The binder covers a patch of biphenyl 2,3-dioxygenase from Chloroflexota that is built mostly from loops. One loop presents a histidine, another carries proline, arginine and a second histidine beside short strands, and a longer one offers exposed backbone and greasy side chains. The binder is a nanobody of 117 residues. All structures and outcomes here come from computation, not from experiment.

Target sequence: MSNERVASASDIPVGEVRVVECGGRSLAVSNVDGELYAIDNRCTHDDGPLGEGKLRNGRVICPRHGAAFDAKTGRVLSLPAVRNVQAFRVTVDGDDVFIDCEAAS

Starting nanobody: QVQLVESGGGLVQAGDSLRLSCAASGRTFSDYSLGWFRQAPGKERERVASIYSRNGSTDYADSVKGRFTISRDNAKRTLYLQMNTLKPEDTAVYYCAAWEYGGDNYWGQGTQVTVSS

The two are predicted to dock like this:
């Protein structure tokens, strides 16, 4: 298990997405109705930084061309992307956010 | 909602040109970003070319740059893909698609392009 503390939960407000680092990998962490979810930060369309985009209706929307991904699962939802991104398991203990950066969820 | 119908596919020889068309019906064509996607047997679908609604910019897969040109005619509600210098590797079902930023996708049924060596 390579659970790594990546953030304070309080730094990721409800309805927002943030970039975090985990094991040398950039991830996009979303707060969907009080629950945290992590997906790869790299959009499958053009490597755009998903965590710098917006979280709307459970979707992380890439800031470059608007490709959208399910914040919980990484499933691709909106063109121009056609490939899923990897999702990662998130554990919260108090205000500490942990992610297993080597395990897909 | 928009409906999309591709045409212009067929069997051609390597080095030939072919022009695909995609006729749109329904809502205002100019509001959508548009694109061509393709799927070869045994492969995952890939993006070929896009034209974005906001600024008209275009985007191409590396494998088709310099050979393929995407364009749109808003008056005719038609998207085009001009395919020059075709290669056997371009053999696929070609799909037209339309989408809104972060929104829903609309797909055509596809048109087969087969390039013989």
């Amino acid at each position: 298990m390579s659970n790594e503390r990546v953030a304070s939960a309080s730094d990721i407000p409800v309805g927002e997405v943030r970039v975090v680092e985990c094991g040398g990998r950039s991830l996009a962490v979303s707060n969907v109705d009080g629950e945290l979810y992590a997906i790869d930060n790299r959009c499958t369309h053009d490597d755009g930084p998903l965590g710098e985009g917006k979280l709307r209706n459970g979707r992380v929307i890439c800031p470059r061309h608007g490709a959208a991904f399910d914040a919980k699962t990484g499933r691709v939802l909106s063109l121009p992307a056609v490939r899923n991104v990897q999702a990662f398991r998130v554990t919260v203990d108090g205000d500490d956010v942990f992610i297993d950066c080597e395990a897909a969820s | 909602q928009v409906q999309l119908v591709e045409s212009g596919g067929g069997l051609v020889q390597a080095g030939d040109s072919l022009r695909l068309s995609c006729a749109a019906s329904g809502r205002t064509f100019s509001d959508y970003s548009l694109g061509w996607f393709r799927q070869a047997p045994g492969k995952e679908r890939e993006r070929v070319a896009s034209i974005y609604s906001r600024n008209g910019s275009t985007d191409y897969a590396d494998s088709v740059k310099g050979r393929f040109t995407i364009s749109r005619d808003n008056a005719k509600r038609t998207l085009y893909l001009q395919m020059n210098t075709l290669k056997p590797e371009d053999t696929a079902v070609y799909y037209c698609a339309a989408w809104e930023y972060g929104g829903d996708n609309y797909w055509g049924q596809g048109t087969q392009v087969t390039v013989s060596s």

Numbering runs sequentially along each chain and follows no antibody scheme. At the start, the binder's CDR3 loop lies against target Arg59, Ile61 to Gly66 and Leu77 to Pro80. Its CDR2 meets target His45, His65 and Pro80, while its framework reaches His45, Leu79, Val82 and Arg83. Every swap is in the binder, and each design is built on and compared with the current lead, initially the starting nanobody.

Is the Y52A+Y101E+G102D design predicted to bind the target worse? Yes, far worse. In the lead, binder Tyr52 hydrogen-bonds to target His45 and rests against His65 and Pro80. Binder Tyr101 lies over target Ile61, His65 and Gly66 and hydrogen-bonds to the backbone of Cys62 and Pro63, while the backbone of binder Gly102 bonds to target Arg59 and Gly66. With both rings gone and acids added, the model finds no reliable placement. No one swap can be blamed.

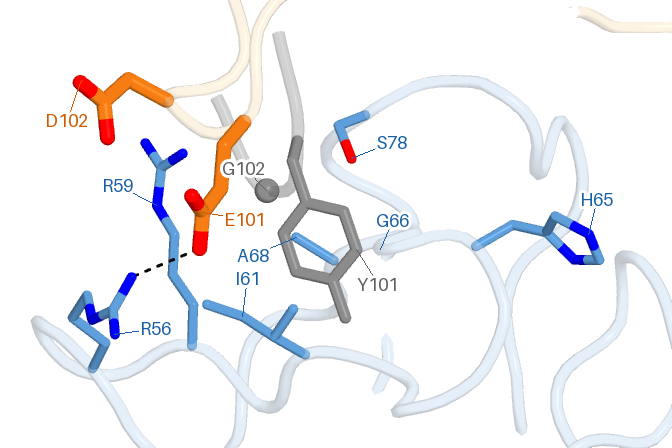
Y101E and G102D near target Arg59, Ile61, His65 and Gly66, with old side chains gray, new ones orange and target residues blue. Throughout, dashed lines are the polar contacts of just the one model drawn; a bond that most other predictions lack is treated as absent in the text.

Is S50W+Y101I+G102L expected to retain less affinity than the current lead? Yes, much less. Binder Ser50, in CDR2, only grazes target Pro80, and tryptophan needs far more room. Isoleucine cannot make Tyr101's side-chain hydrogen bonds, and leucine adds bulk where Gly102 meets target Gly66. Any of these might disturb the fit, but the complex is too uncertain to say which.

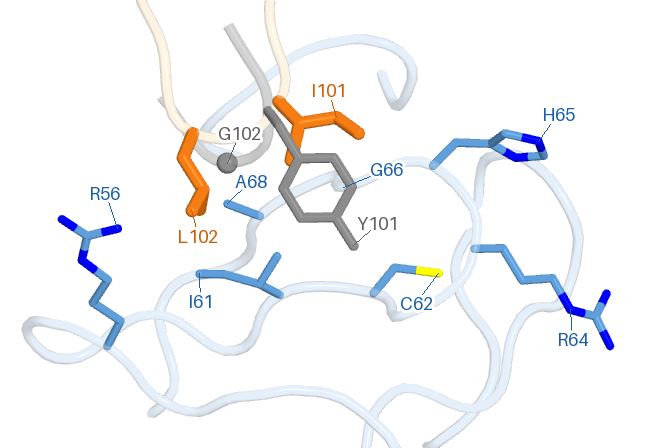
Y101I and G102L beside target Ile61, Cys62, His65 and Gly66.

How about G102N alone: good idea or bad idea for binding? Bad idea, as predicted binding drops steeply. Binder Gly102 holds target Arg59 and Gly66 through its backbone, and with asparagine there the nanobody no longer docks convincingly. Glycine can approach closely and adopt backbone angles that other residues find costly, and this spot probably needs one or both abilities.

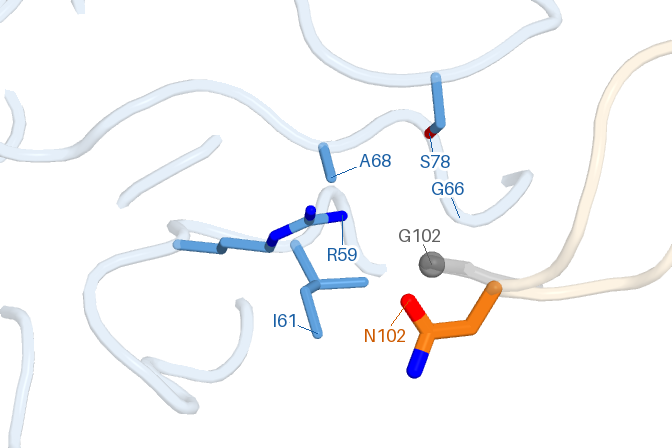
G102N among target Arg59, Ile61, Gly66 and Ala68.

Is S50K+Y52R+Y101F predicted to be better, worse or the same as the current lead? Far worse. It puts long, positively charged side chains in CDR2, where the lead faces target His45, His65 and Pro80. It also removes the hydroxyl that lets binder Tyr101 bond to the target's backbone. No dependable arrangement emerges, and the effects of charge, bulk and the missing hydroxyl cannot be separated.

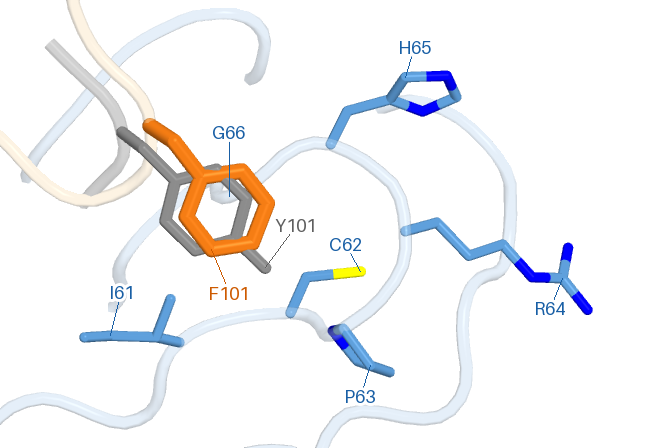
Y101F beside target Ile61, Cys62, Pro63 and His65.

For D59E, which way does predicted binding move? Upward, and this design becomes the current lead. Binder Asp59, in CDR2, hydrogen-bonds to target His45, and Glu59 does the same. The extra methylene may let the carboxylate meet the histidine at a more comfortable distance or angle. Glu59 also comes near the like charge of target Asp46, evidently without cancelling the gain.

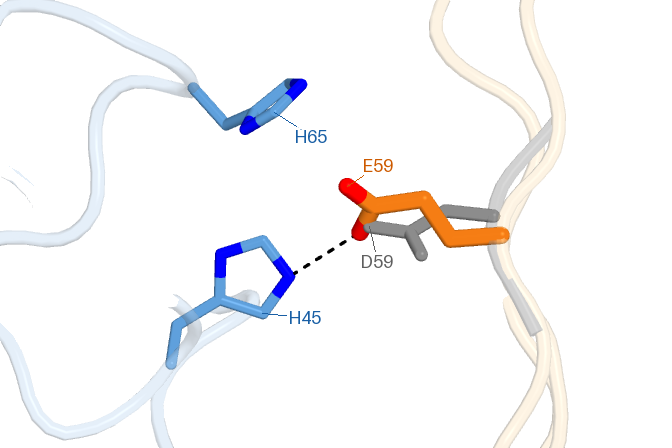
D59E with target His45 and His65.

Does the model expect W99Y to bind worse? Yes, by a wide margin. Binder Trp99, in CDR3, sits against target Leu79 and Pro80 and hydrogen-bonds to the backbone of Leu79. Tyrosine still touches both but loses that bond, and the backbone bond from binder Gly103 to target Ser78 disappears too. An aromatic ring is apparently not enough: the indole's shape and NH donor seem to help seat the loop.

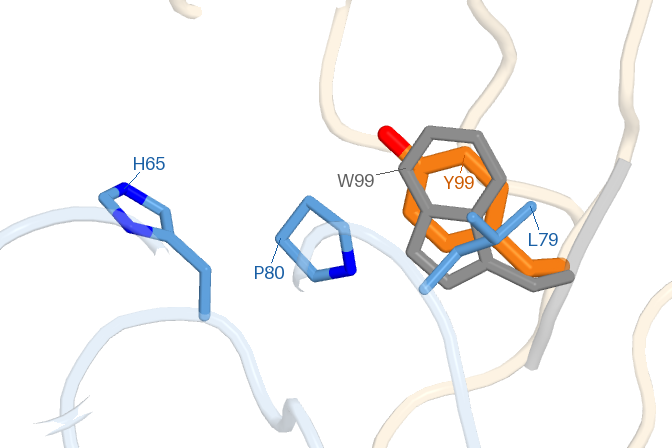
W99Y next to target His65, Leu79 and Pro80.

Does A97R+E100D+Y101L retain less predicted affinity than the current lead? Yes, it loses a great deal. Binder Ala97 and Glu100 only brush target Leu79 and Ser78, respectively. Arginine could crowd the leucine, and Leu101 has neither tyrosine's flat ring nor its hydroxyl. These remain possibilities, since the model cannot settle on a binding position and all the swaps arrive together.

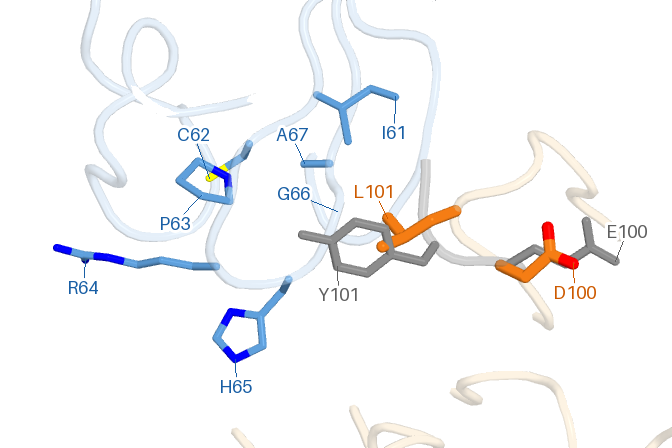
Y101L and E100D, laid onto the earlier design's pose, near target Ile61, Pro63, His65 and Gly66.

And Y101W, good idea or bad? Good idea: computed affinity rises, and the swap joins Glu59 in the current lead. Binder Trp101 gives up tyrosine's contact with target Ile61 and its hydrogen bonds to the backbone of Cys62 and Pro63. In exchange it spreads across target Pro63, Arg64, His65 and Gly66. Broad coverage of this loop seems to be worth more than those polar links.

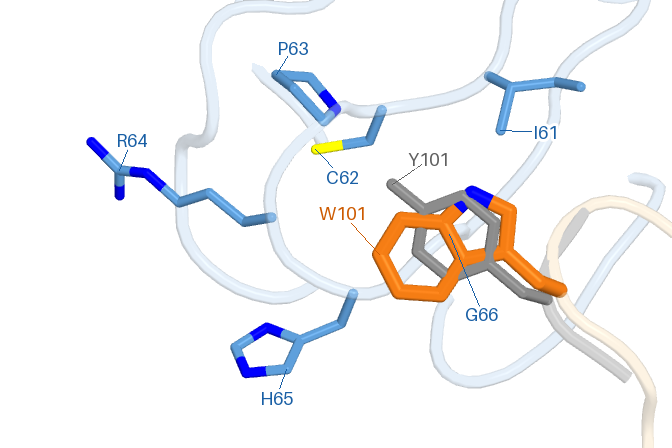
Y101W against target Pro63, Arg64, His65 and Gly66.

Can you tell me whether Y52F is modelled as better, worse or the same? About the same, so the current lead stays. By this stage binder Tyr52 no longer shows its hydrogen bond to target His45 and simply leans on His65 and Pro80. Phenylalanine keeps both contacts, suggesting that the hydroxyl adds little here.

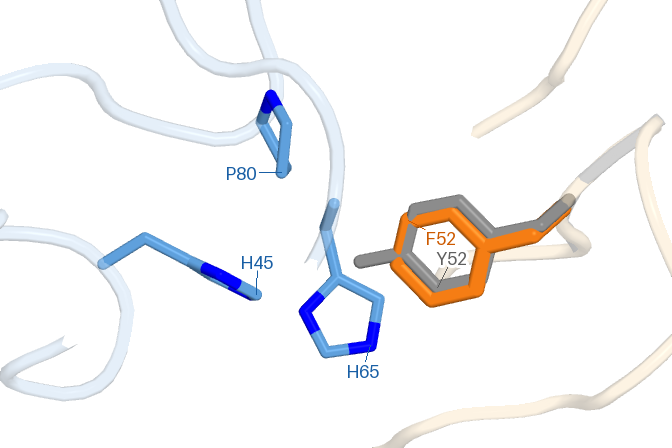
Y52F beside target His45, His65 and Pro80.

For L34V, what is the direction of any predicted change in binding? There is no clear shift, and the swap is not kept. Binder position 34, in CDR1, makes no lasting contact with the target as either leucine or valine. Trimming a hydrophobic side chain here appears to leave the binding face undisturbed.

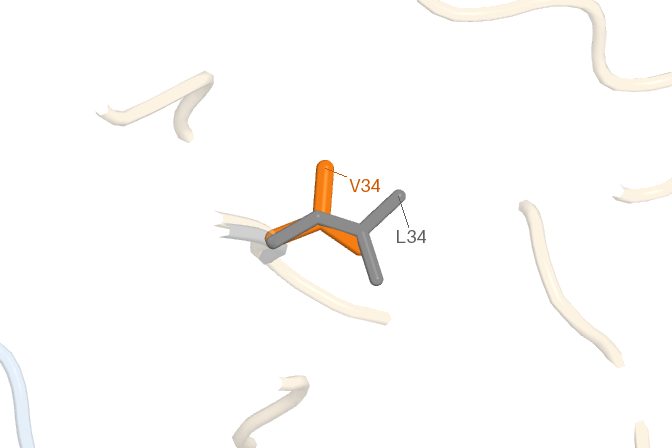
L34V, with no target residue close enough to be drawn.

Is G102R going to bind worse, according to the model? Yes, much worse. The lead's backbone bonds from binder Gly102 to target Arg59 and Gly66 give way to a complex that cannot be placed with confidence. Repulsion from target Arg59 might contribute, but neutral asparagine fares badly too. The simpler inference is that this position has little tolerance for a side chain.

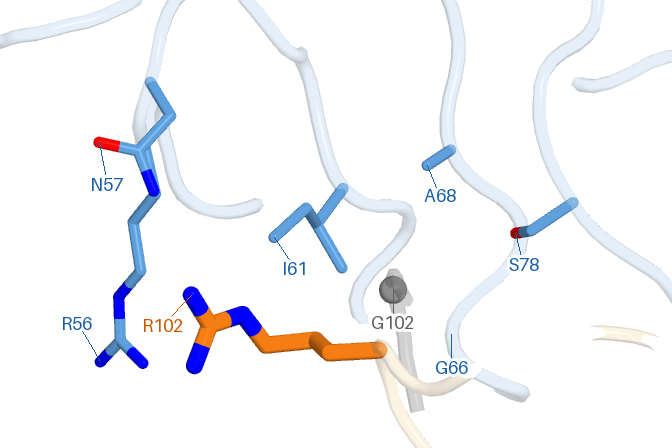
G102R near target Arg56, Ile61, Gly66 and Ala68.

Does S50P+Y52F+N55D retain less affinity than the current lead? No, it is predicted to hold more, and all three CDR2 swaps are carried forward. Binder positions 50 and 55 have no steady contact with the target before or after. Phe52 keeps target His65 and Pro80 and now touches His45 as well. Binder Arg47, in the framework, gains hydrogen bonds to the backbone of target His45 and Pro80 and settles against Pro80.

Since Y52F alone makes little difference, the gain presumably involves one or both of the other swaps, perhaps together with it. Proline might reshape or stiffen the base of CDR2 and so reposition its neighbours, but no design isolates that effect.

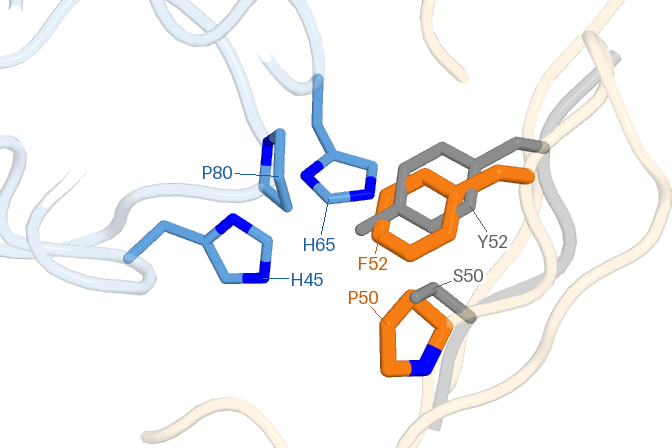
Y52F and S50P with target His45, His65 and Pro80.

Is E59T+A97I+G103E a good idea or a bad one for binding? A bad one, with a large predicted drop. Threonine shortens binder Glu59's reach toward target His45 and removes its charge, while isoleucine adds bulk near target Leu79. Glutamate replaces binder Gly103, whose backbone in the current lead bonds to target Arg59 and Ser78. The model offers no trustworthy complex, so the cause stays unresolved.

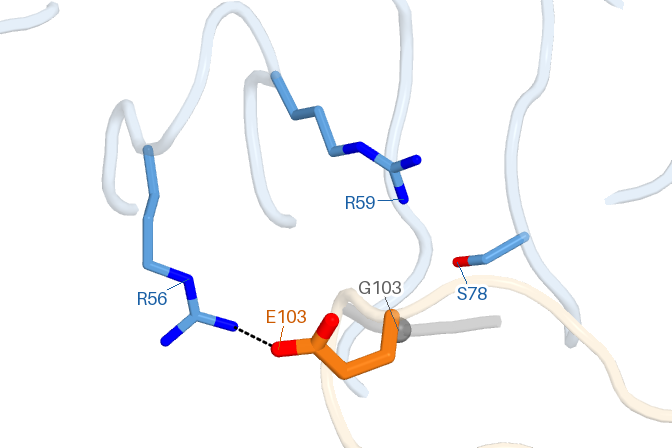
G103E near target Arg56, Arg59 and Ser78.

Does N105D come out better, worse or the same in predicted binding? Worse. Binder Asn105, in CDR3, hydrogen-bonds to the backbone of target Leu77 and Leu79 and nestles against Ser78 and Leu79. Aspartate keeps the close fit and the Leu79 bond but loses the one to Leu77, and binder Gly103 loses its bond to Ser78. Asparagine's amide can both donate and accept hydrogen bonds, whereas a carboxylate only accepts, which likely explains the loss.

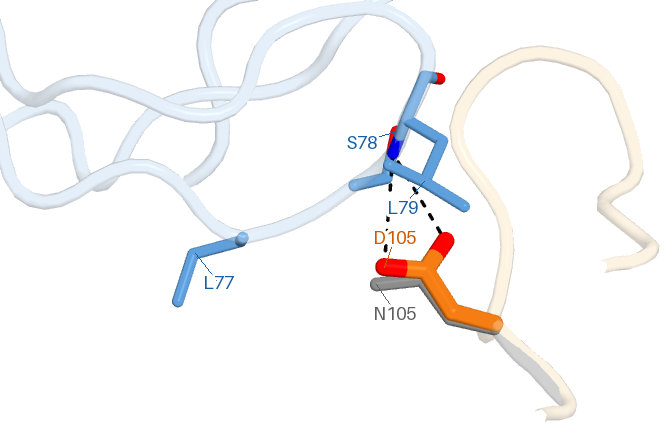
N105D alongside target Leu77, Ser78 and Leu79.

For E59D, where does computed binding head? Downward. Back at its starting identity, binder Asp59 still hydrogen-bonds to target His45. However, binder Arg47 loses its bonds to the backbone of target His45 and Pro80, along with its snug contact with Pro80. The longer glutamate may help hold that arginine in place, and it is now the preferred acid in two different backgrounds.

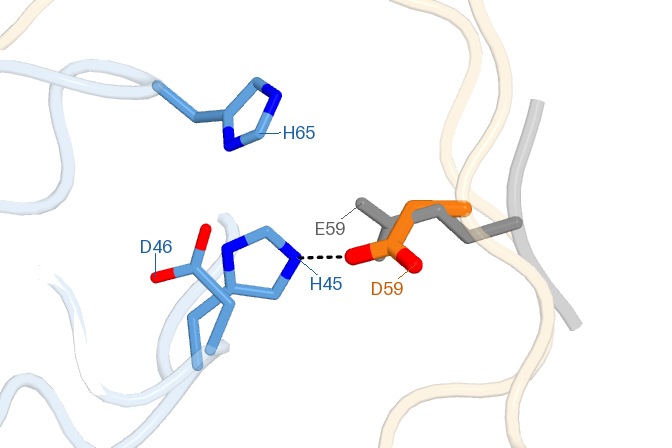
E59D near target His45, Asp46 and His65.

Should we expect W101S to bind worse? Yes, worse. Binder Trp101 covers target Pro63 through Gly66, whereas serine makes only glancing contact with Ile61, His65 and Gly66. The loss of buried surface is the likely cause. The nanobody still docks, though, so the earlier collapses of designs with several swaps cannot simply be pinned on losing a ring here.

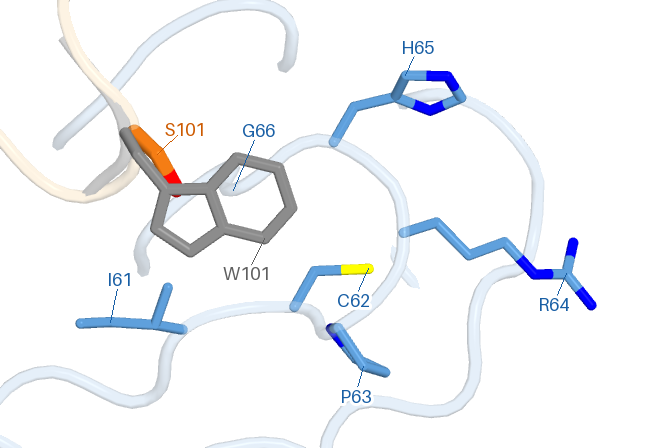
W101S facing target Ile61, Pro63, His65 and Gly66.

Would E59L+W99L+G103P keep less modelled affinity than the current lead? Yes, far less. Leucine side chains cannot reproduce the hydrogen bonds from binder Glu59 to target His45 or from binder Trp99 to the backbone of target Leu79. Proline restricts the loop and removes the backbone NH where binder Gly103 meets target Arg59 and Ser78. No credible docking remains, and each swap's share is unknown.

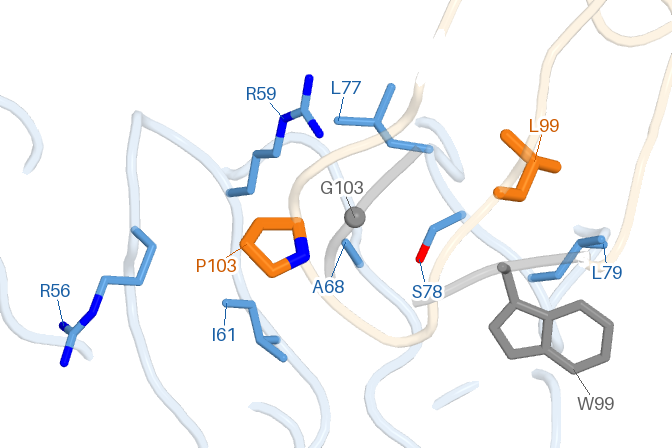
G103P and W99L near target Arg59, Leu77, Ser78 and Leu79.

What about F52M+G102N+G103D, good idea or bad? Bad idea, since predicted binding falls sharply. Flexible methionine replaces the binder ring that touches target His45, His65 and Pro80, and side chains appear on both glycines that bond to target Arg59, Gly66 and Ser78. The binder's position becomes uncertain. G102N alone does comparable harm in the starting design, so it could suffice here, leaving the other swaps hard to judge.

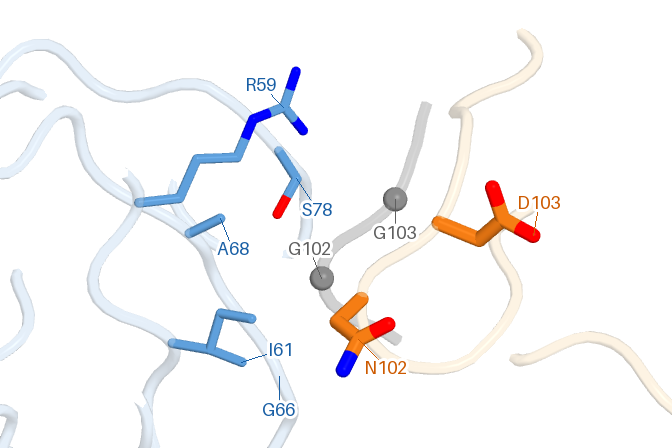
G102N and G103D among target Arg59, Gly66, Ala68 and Ser78.

The best design overall carries S50P+Y52F+N55D+D59E+Y101W. It is predicted to bind far better than the starting nanobody, and its interface is modelled with confidence.

Final sequence: QVQLVESGGGLVQAGDSLRLSCAASGRTFSDYSLGWFRQAPGKERERVAPIFSRDGSTEYADSVKGRFTISRDNAKRTLYLQMNTLKPEDTAVYYCAAWEWGGDNYWGQGTQVTVSS

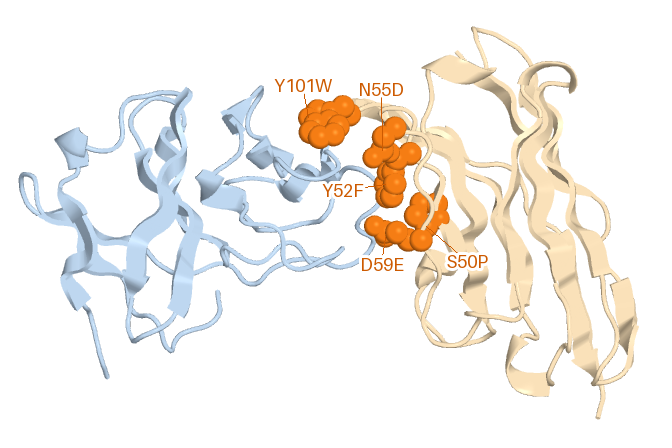
The whole final complex, with the target pale blue, the binder pale orange and side chains that differ from the start as orange spheres.

So what does this target want from a binder? The predictions favor a CDR3 that combines large flat side chains with close backbone contact. That means tryptophan at binder position 99 for target Leu79 and Pro80, tryptophan at 101 over target Pro63 to Gly66, glycine at 102 beside target Arg59 and Gly66, and asparagine at 105 for the target backbone at Leu77 and Leu79. Keeping Gly103 looks prudent, though it is only ever changed alongside other residues.

Around target His45, they favor glutamate at binder position 59 and an aromatic ring at 52, with no need for a hydroxyl. Pro50 and Asp55 are supported only as a set with Phe52, which brings binder Arg47 into closer contact with the target. The rest of the framework contact is never varied: binder Phe37 and Trp107 meet target Leu79, with Phe37 also touching Val82, while binder Glu44 forms a salt bridge with target Arg83 and the backbone of binder Arg45 bonds to it.

The predictions argue against adding a side chain at binder position 102, trading Trp99 for tyrosine, shrinking 101 to serine, shortening the acid at 59 or turning the amide at 105 into an acid.